Fitting a nanobody to a Chitinophaga helix-turn-helix regulator

We start with a 113-residue nanobody set against a largely helical patch on a helix-turn-helix transcriptional regulator from Chitinophaga. All structures here are predictions, and every verdict on binding is computed from them rather than measured.

The target: MKINYSSTLSWLRKRKCYTQQQVADYVHVSRPTYVSWEQNTGDLPLSKMVLLAQLYELSLTQFVNLILAENDIHPAEQAQGEILLMNISKDIAQIKELLSNASQTPPTIE

The starting nanobody, numbered sequentially rather than by an antibody scheme: QVQLQESGGGLVQPGGSLRLSCAASGTIRLEYLAGWYRQAPGKERELVASILFDDSTFYAESVEGRFTISRDNVKNTLYLQMNSLKPEDTAMYYCRDWRDRSWGQGTQVTVSS

Computed backbone of the complex, before any changes:
């Protein structure tokens, strides 16, 4: 089953009056790569979904819920998918915390 | 089978007001992300206004301050209040959720003196 996210991306971008280049710059990809996501011809990596959610001031769960609803996922399947995405979001939050600590002097522990 | 039904269009003089309504069937939900598009003859369709699940709104620059989008999630109905109408607002107006892949018939708004 292919997951479509093109409408979610396009509507969110237009609501902020961003160009495709501006979004591509924010998520650190080329404009053609971003355009492929809006056309649903390229794969949107999970790491870039995190950045897109941040750009649009949504939680990752809220952002993914729009994508799931775009695909008419049933409430029971949506609940299972939300549980899986919550676990992934938790892991991403831990990774982001570890990366932030790695870019800083380690905390002094007394 | 019509899942989105736009209404409330008509002929109005410049400076007038209209209120558009969009009734959605039980299989269409406007609670996530929905909005209004318009298409004037010979022009591309444009997003006029949208409303997100947190009730935050967007308006195209050409209509900001004059149009107001609102939603009633209990009635599954979307509204567009259009004030201070101008001839350039003349278009067919369409209600959509963000995932709808087909266009309905729309409602015609005509502003002429």
């Amino acid at each position: 089953m292919k997951i479509n996210y093109s409408s979610t991306l396009s509507w969110l971008r237009k609501r902020k009056c961003y160009t495709q280049q501006q979004v591509a710059d924010y998520v650190h990809v080329s404009r053609p790569t971003y355009v492929s996501w809006e056309q649903n011809t390229g794969d949107l990596p999970l790491s870039k979904m995190v950045l897109l959610a941040q750009l649009y001031e949504l939680s990752l769960t809220q952002f993914v819920n729009l994508i799931l609803a775009e695909n008419d996922i049933h409430p029971a399947e949506q609940a299972q998918g939300e549980i899986l995405l919550m676990n992934i979001s938790k892991d991403i939050a831990q990774i982001k915390e570890l990366l932030s600590n790695a870019s800083q002097t380690p905390p002094t522990i007394e | 089978q019509v899942q989105l039904q736009e209404s409330g269009g008509g002929l109005v003089q410049p400076g007038g007001s209209l209120r558009l309504s969009c009734a959605a069937s039980g299989t269409i939900r406007l609670e996530y992300l929905a909005g209004w598009y318009r298409q004037a003859p010979g022009k591309e369709r444009e997003l006029v206004a949208s409303i997100l699940f947190d009730d935050s709104t967007f308006y195209a620059e050409s209509v900001e301050g004059r149009f107001t989008i609102s939603r009633d999630n209990v009635k599954n109905t979307l509204y567009l209040q259009m004030n201070s109408l101008k001839p350039e607002d003349t278009a067919m107006y369409y209600c959509r959720d963000w995932r709808d892949r087909s266009w309905g018939q729309g409602t015609q708004v005509t502003v002429s003196s």

The binder's L33, Y37, L47, S50, R96 and W98 surround the target's W11. In CDR2, S50 and S56 hydrogen-bond to target R15, while F53 rests against target L58, Q62 and L66. In CDR3, R99 forms a salt bridge with target D72. This design is our first running best, and each variant is built on the running best of the moment.

Does S50→A bring about stronger binding than the running best? No, predicted binding weakens. Serine touches target W11 and R15 and hydrogen-bonds to the arginine. Alanine lacks the hydroxyl for that bond, a plausible cause, though the variant cannot be placed reliably enough to check.

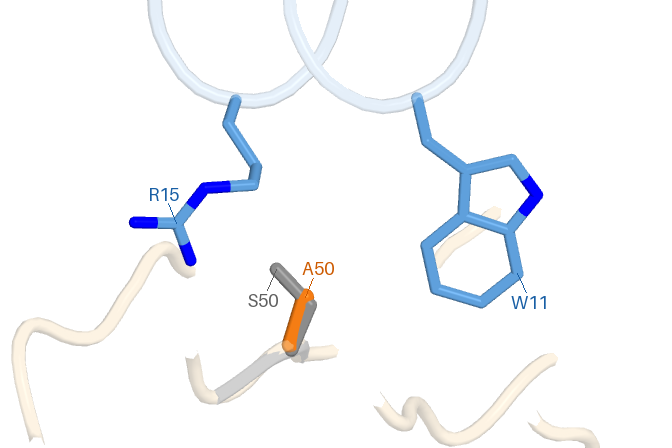
S50→A laid onto the earlier pose beside target W11 and R15, with the old side chain gray, the new one orange and target residues blue. Throughout, dashed lines are the polar contacts of just the one model drawn; some don't hold up in repeat predictions, and the text doesn't count them.

What happens to binding in the W98→H + R99→K variant? It is predicted to go up. Tryptophan spreads across target S7, T8, W11, L66, A69 and E70. The smaller histidine keeps the hydrogen bond to T8 and adds backbone hydrogen bonds with S7 and W11, while lysine preserves the D72 salt bridge. In CDR1, R29 and Y32 gain hydrogen bonds to target H74. Slimmer side chains may let the binder settle better, but we cannot divide the credit. Both substitutions carry forward.

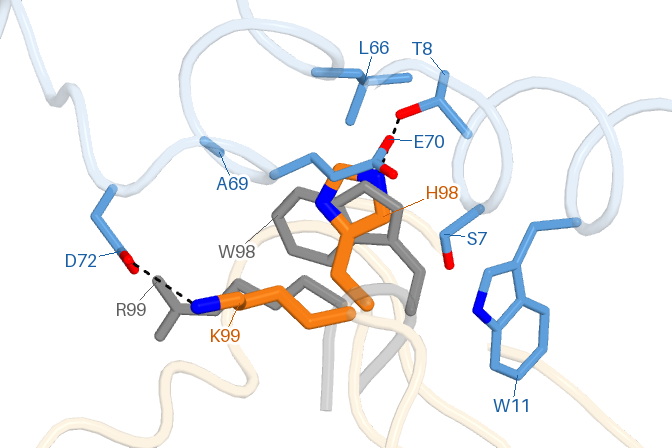
W98→H + R99→K among target S7, T8, W11, L66, A69, E70 and D72.

Would ordering F58→W give us a better binder? No, a worse one is predicted. Tryptophan keeps phenylalanine's contacts with target R15 and C17 and adds a hydrogen bond to the R15 backbone. The contacts do not explain the loss.

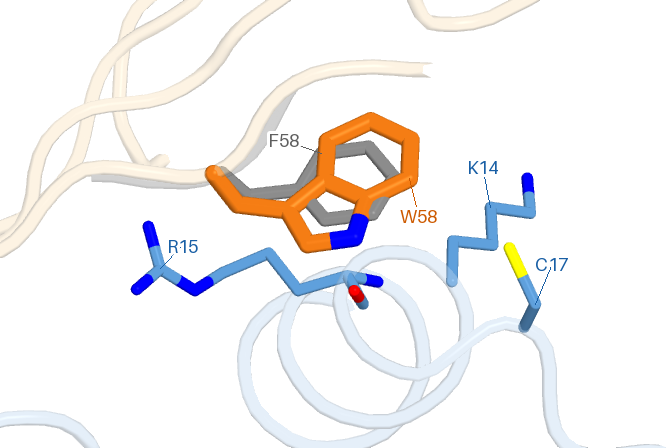
F58→W near target K14, R15 and C17, with the old binder laid onto the new pose.

Suppose we introduce S56→D: is binding predicted to drop? No, it is predicted to stay about level. The hydrogen bond to target R15 becomes a salt bridge, while binder Y32 loses touch with target L66. Charge pairing may barely repay the cost of taking water from aspartate. The running best stands.

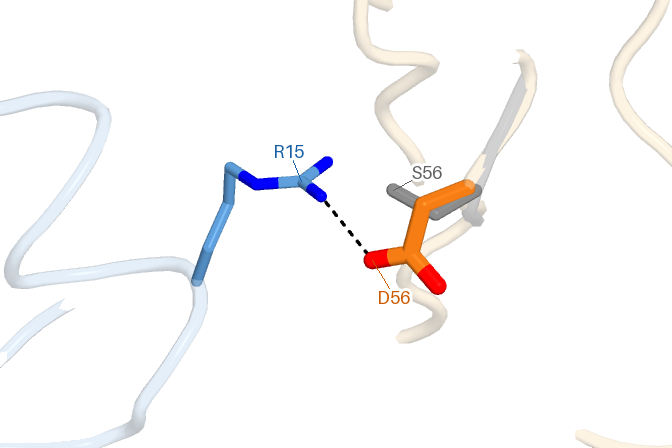
S56→D beside target R15.

How does I51→F + K99→R affect affinity? Predicted affinity falls sharply, and no trustworthy pose emerges. I51 only grazes target R15, so a bulky ring might disturb the nanobody itself. But the lysine paired with target D72 changes too, and either substitution could be responsible.

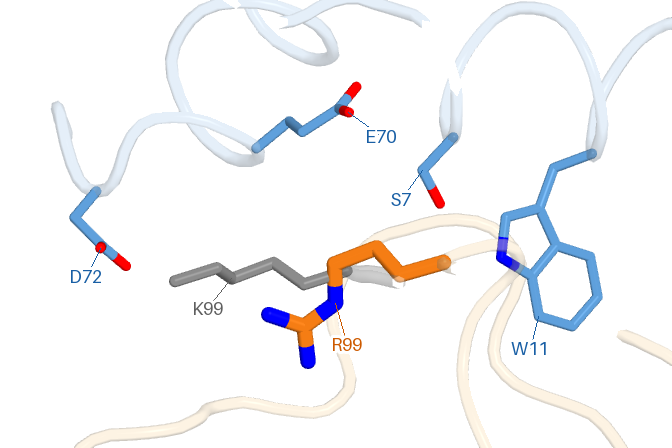
K99→R laid onto the earlier pose near target S7, W11, E70 and D72.

Does L33→Y + R96→S strengthen binding? No, predicted binding weakens greatly, and the pose becomes uncertain. Both original side chains lie against target W11. Enlarging one and shortening the other probably spoils the fit around that ring.

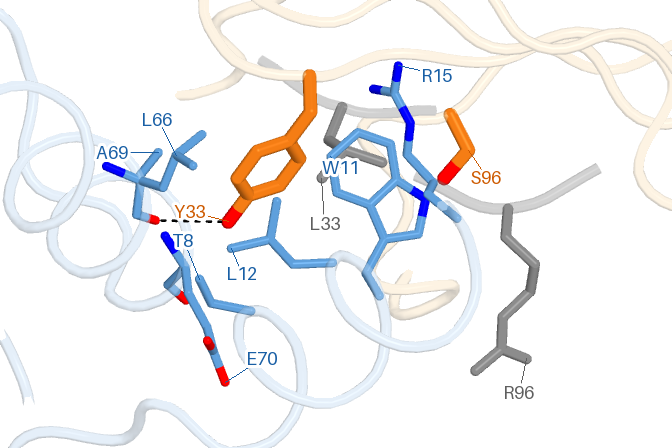
L33→Y + R96→S around target W11, L12 and R15.

What becomes of binding with S56→D + D100→G? It is predicted to rise. D56 forms a salt bridge with target R15. D100 only brushes target S7, and glycine makes no lasting contact, but the backbone hydrogen bond with S7 passes from H98 to K99. Since S56→D alone was neutral, glycine makes the difference, at least alongside D56, perhaps by relaxing CDR3 or removing an unhelpful charge. Both join the running best.

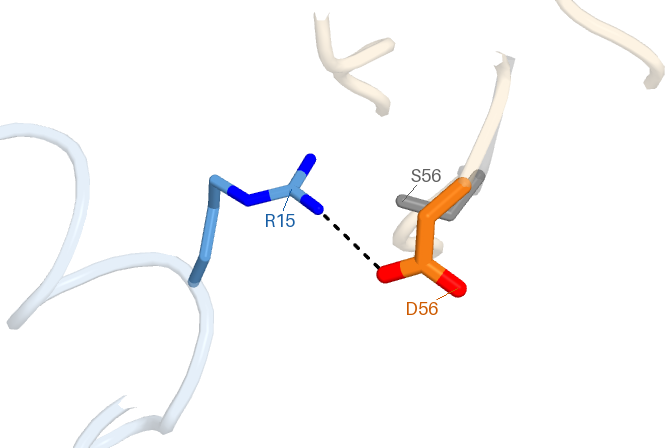
S56→D with target R15.

Would D56→S + H98→W give us a better binder? No, the prediction is a worse one. The salt bridge to target R15 reverts to a hydrogen bond. Tryptophan touches more of the target than histidine, yet binder D97 and K99 lose their backbone hydrogen bonds with target W11 and S7. Broader contact is no guarantee of improvement, though neither reversal is tested alone.

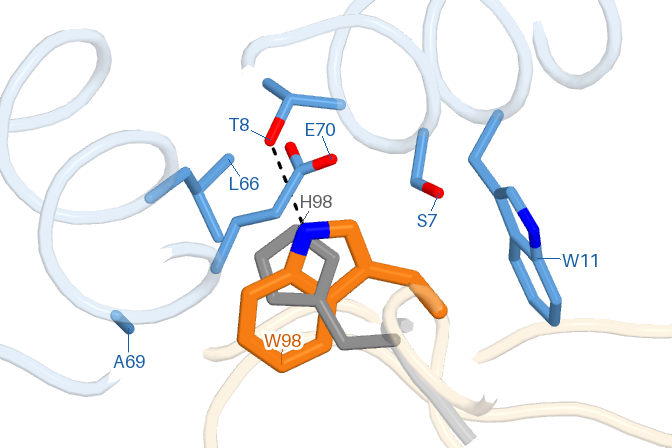
H98→W among target S7, T8, W11, L66, A69 and E70.

If we introduce G35→W, is binding predicted to drop? Yes, steeply, and the binder has no dependable placement. Glycine sits at the very edge of contact with target W11. Its lack of a side chain probably leaves room that a tryptophan would fill.

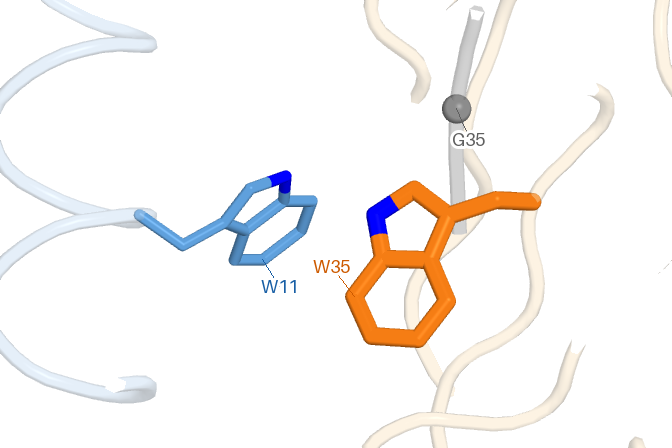
G35→W beside target W11.

What does T57→D do to affinity? Predicted affinity decreases greatly. Both residues merely skim target R15, and aspartate gains no salt bridge. Elsewhere, binder Y32 loses target H74 and binder H98 loses target E70. The effect seems indirect, and the local contacts do not account for it.

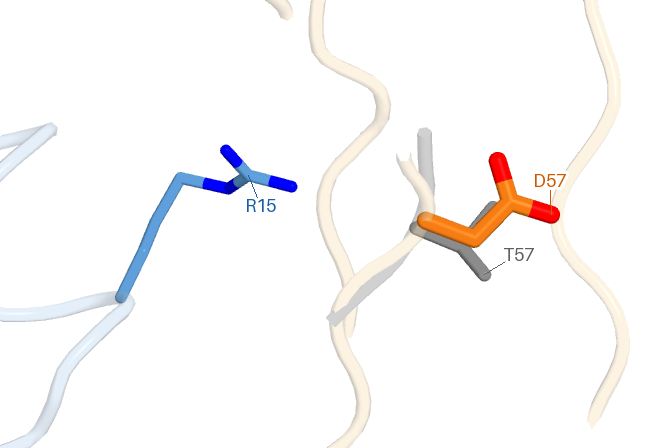
T57→D near target R15.

Does D56→S + K99→R bring stronger binding? No, binding is predicted to be far weaker. Serine gives up the salt bridge to target R15. Arginine keeps the one to target D72 and reaches the A69 backbone, but loses lysine's backbone hydrogen bond with S7, while binder D97 loses its bond with target W11. The longer side chain may shift CDR3, although the two substitutions cannot be separated.

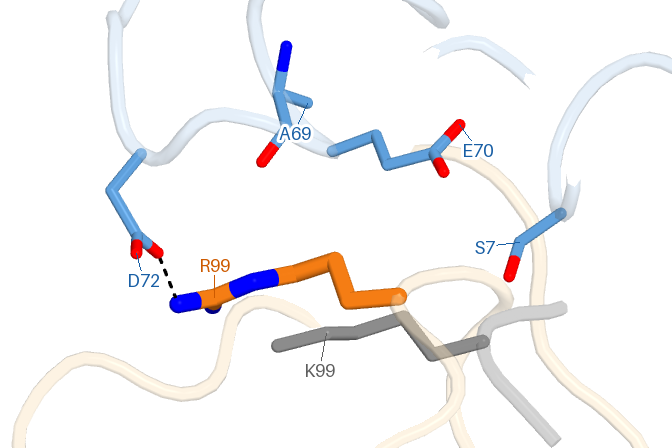
K99→R near target S7, A69, E70 and D72.

What happens to binding in the F53→Y variant? It is predicted to go down. Tyrosine hydrogen-bonds to the backbone of target Q62 but gives up phenylalanine's contacts with L58 and L66. One polar bond apparently does not replace the hydrophobic contact with two leucines.

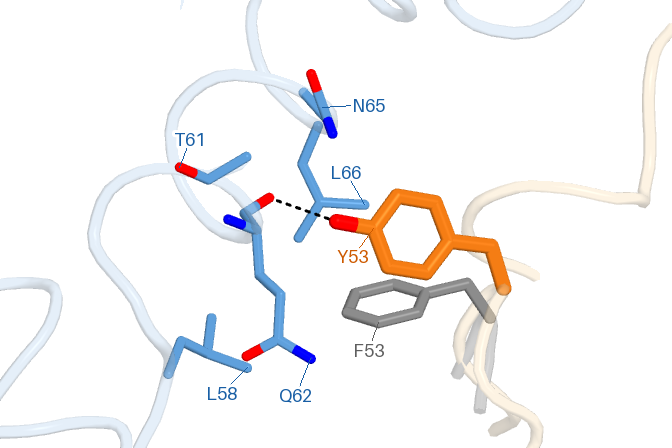
F53→Y near target L58, Q62 and L66.

Would ordering T57→V + R96→K get us a better binder? No, a much worse one is expected. Valine stays on the fringe of target R15, and lysine, like arginine, lies against target W11. Yet binder Y32 loses target H74 and binder L47 loses target K14. Threonine's hydroxyl or arginine's flat guanidinium group may help position the binder, but we cannot tell which matters.

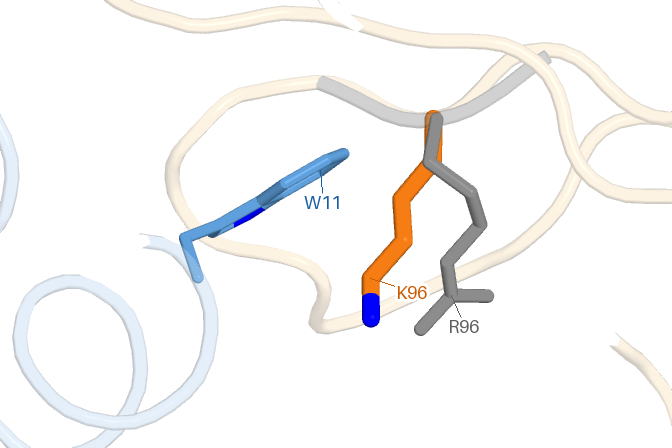
R96→K beside target W11.

Assume R29→N + F53→Q: is binding predicted to drop? Yes, by a large margin, with no credible pose to inspect. Asparagine may be too short to hold target H74 as arginine does, and polar glutamine is an unlikely replacement for a ring against target L58 and L66. Either could contribute.

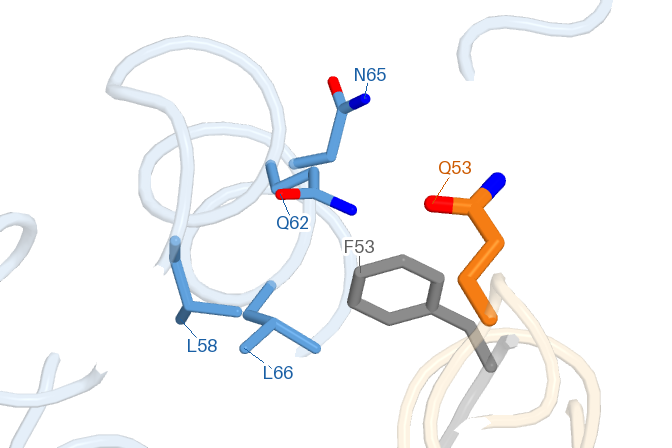
F53→Q near target L58, Q62, N65 and L66.

What is the effect of R29→N + D97→I on affinity? Predicted affinity falls a long way, and the binder's position is unresolved. Again the arginine that holds target H74 is removed. D97 bonds with target W11 through the backbone, so branched isoleucine might act by reshaping the loop, but its share is unknown.

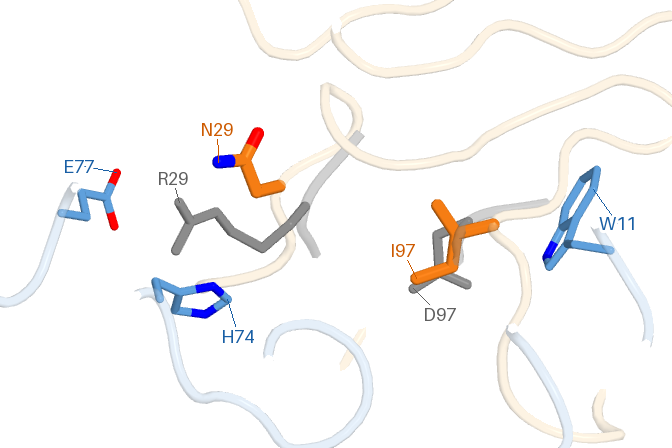
R29→N + D97→I laid onto the earlier pose near target W11, H74 and E77.

Does F58→E bring about stronger binding than the running best? Yes, stronger binding is predicted. Glutamate keeps contact with target R15, lets go of C17 and forms a salt bridge with K16. Binder L33 gains contacts with target L12 and R15, although D97 loses its backbone bond with target W11. With tryptophan worse and glutamate better, this basic stretch seems to prefer complementary charge to aromatic bulk. The substitution is kept.

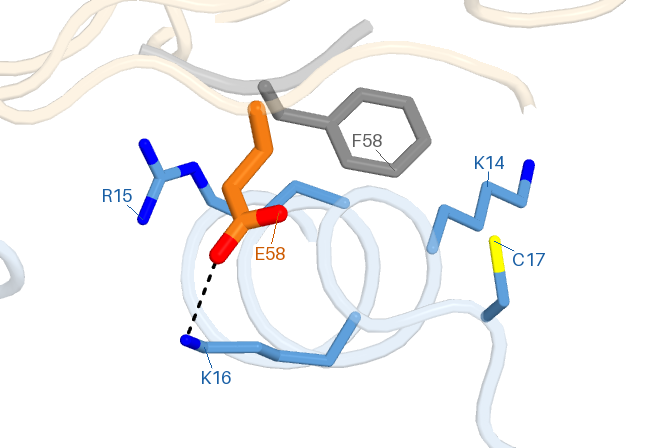
F58→E beside target K14, R15, K16 and C17.

The best design overall carries S56→D + F58→E + W98→H + R99→K + D100→G. It has a confidently modelled interface and is predicted to bind far better than the start.

Its sequence: QVQLQESGGGLVQPGGSLRLSCAASGTIRLEYLAGWYRQAPGKERELVASILFDDDTEYAESVEGRFTISRDNVKNTLYLQMNSLKPEDTAMYYCRDHKGRSWGQGTQVTVSS

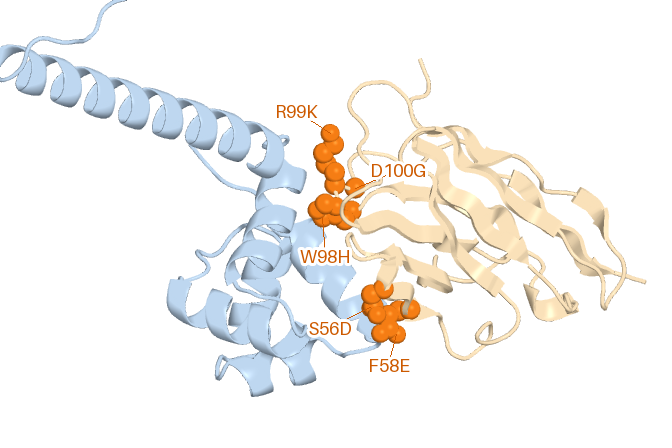
The whole final complex, with the target pale blue, the binder pale orange and the side chains that differ from the start as orange spheres.

So what does this target want? Around its W11, the predictions favor a close enclosure of binder L33, Y37, L47 and R96, with G35 leaving space. At its R15 and K16, they favor the hydroxyl of S50 and acids at binder positions 56 and 58, with 58 giving the clearer gain. Its L58 and L66 suit the nonpolar ring of F53, and its H74 is held by R29 and Y32. In CDR3, the favored combination is a compact H98, K99 paired with target D72, and G100.

The predictions discourage bulk at binder position 35, tryptophan at 58, a polar group on the ring at 53, and replacing T57, where even an acid close to target R15 finds no partner. Changes at 29, 33, 51, 96 and 97 also fare badly, but only paired substitutions test them, so those warnings are less certain.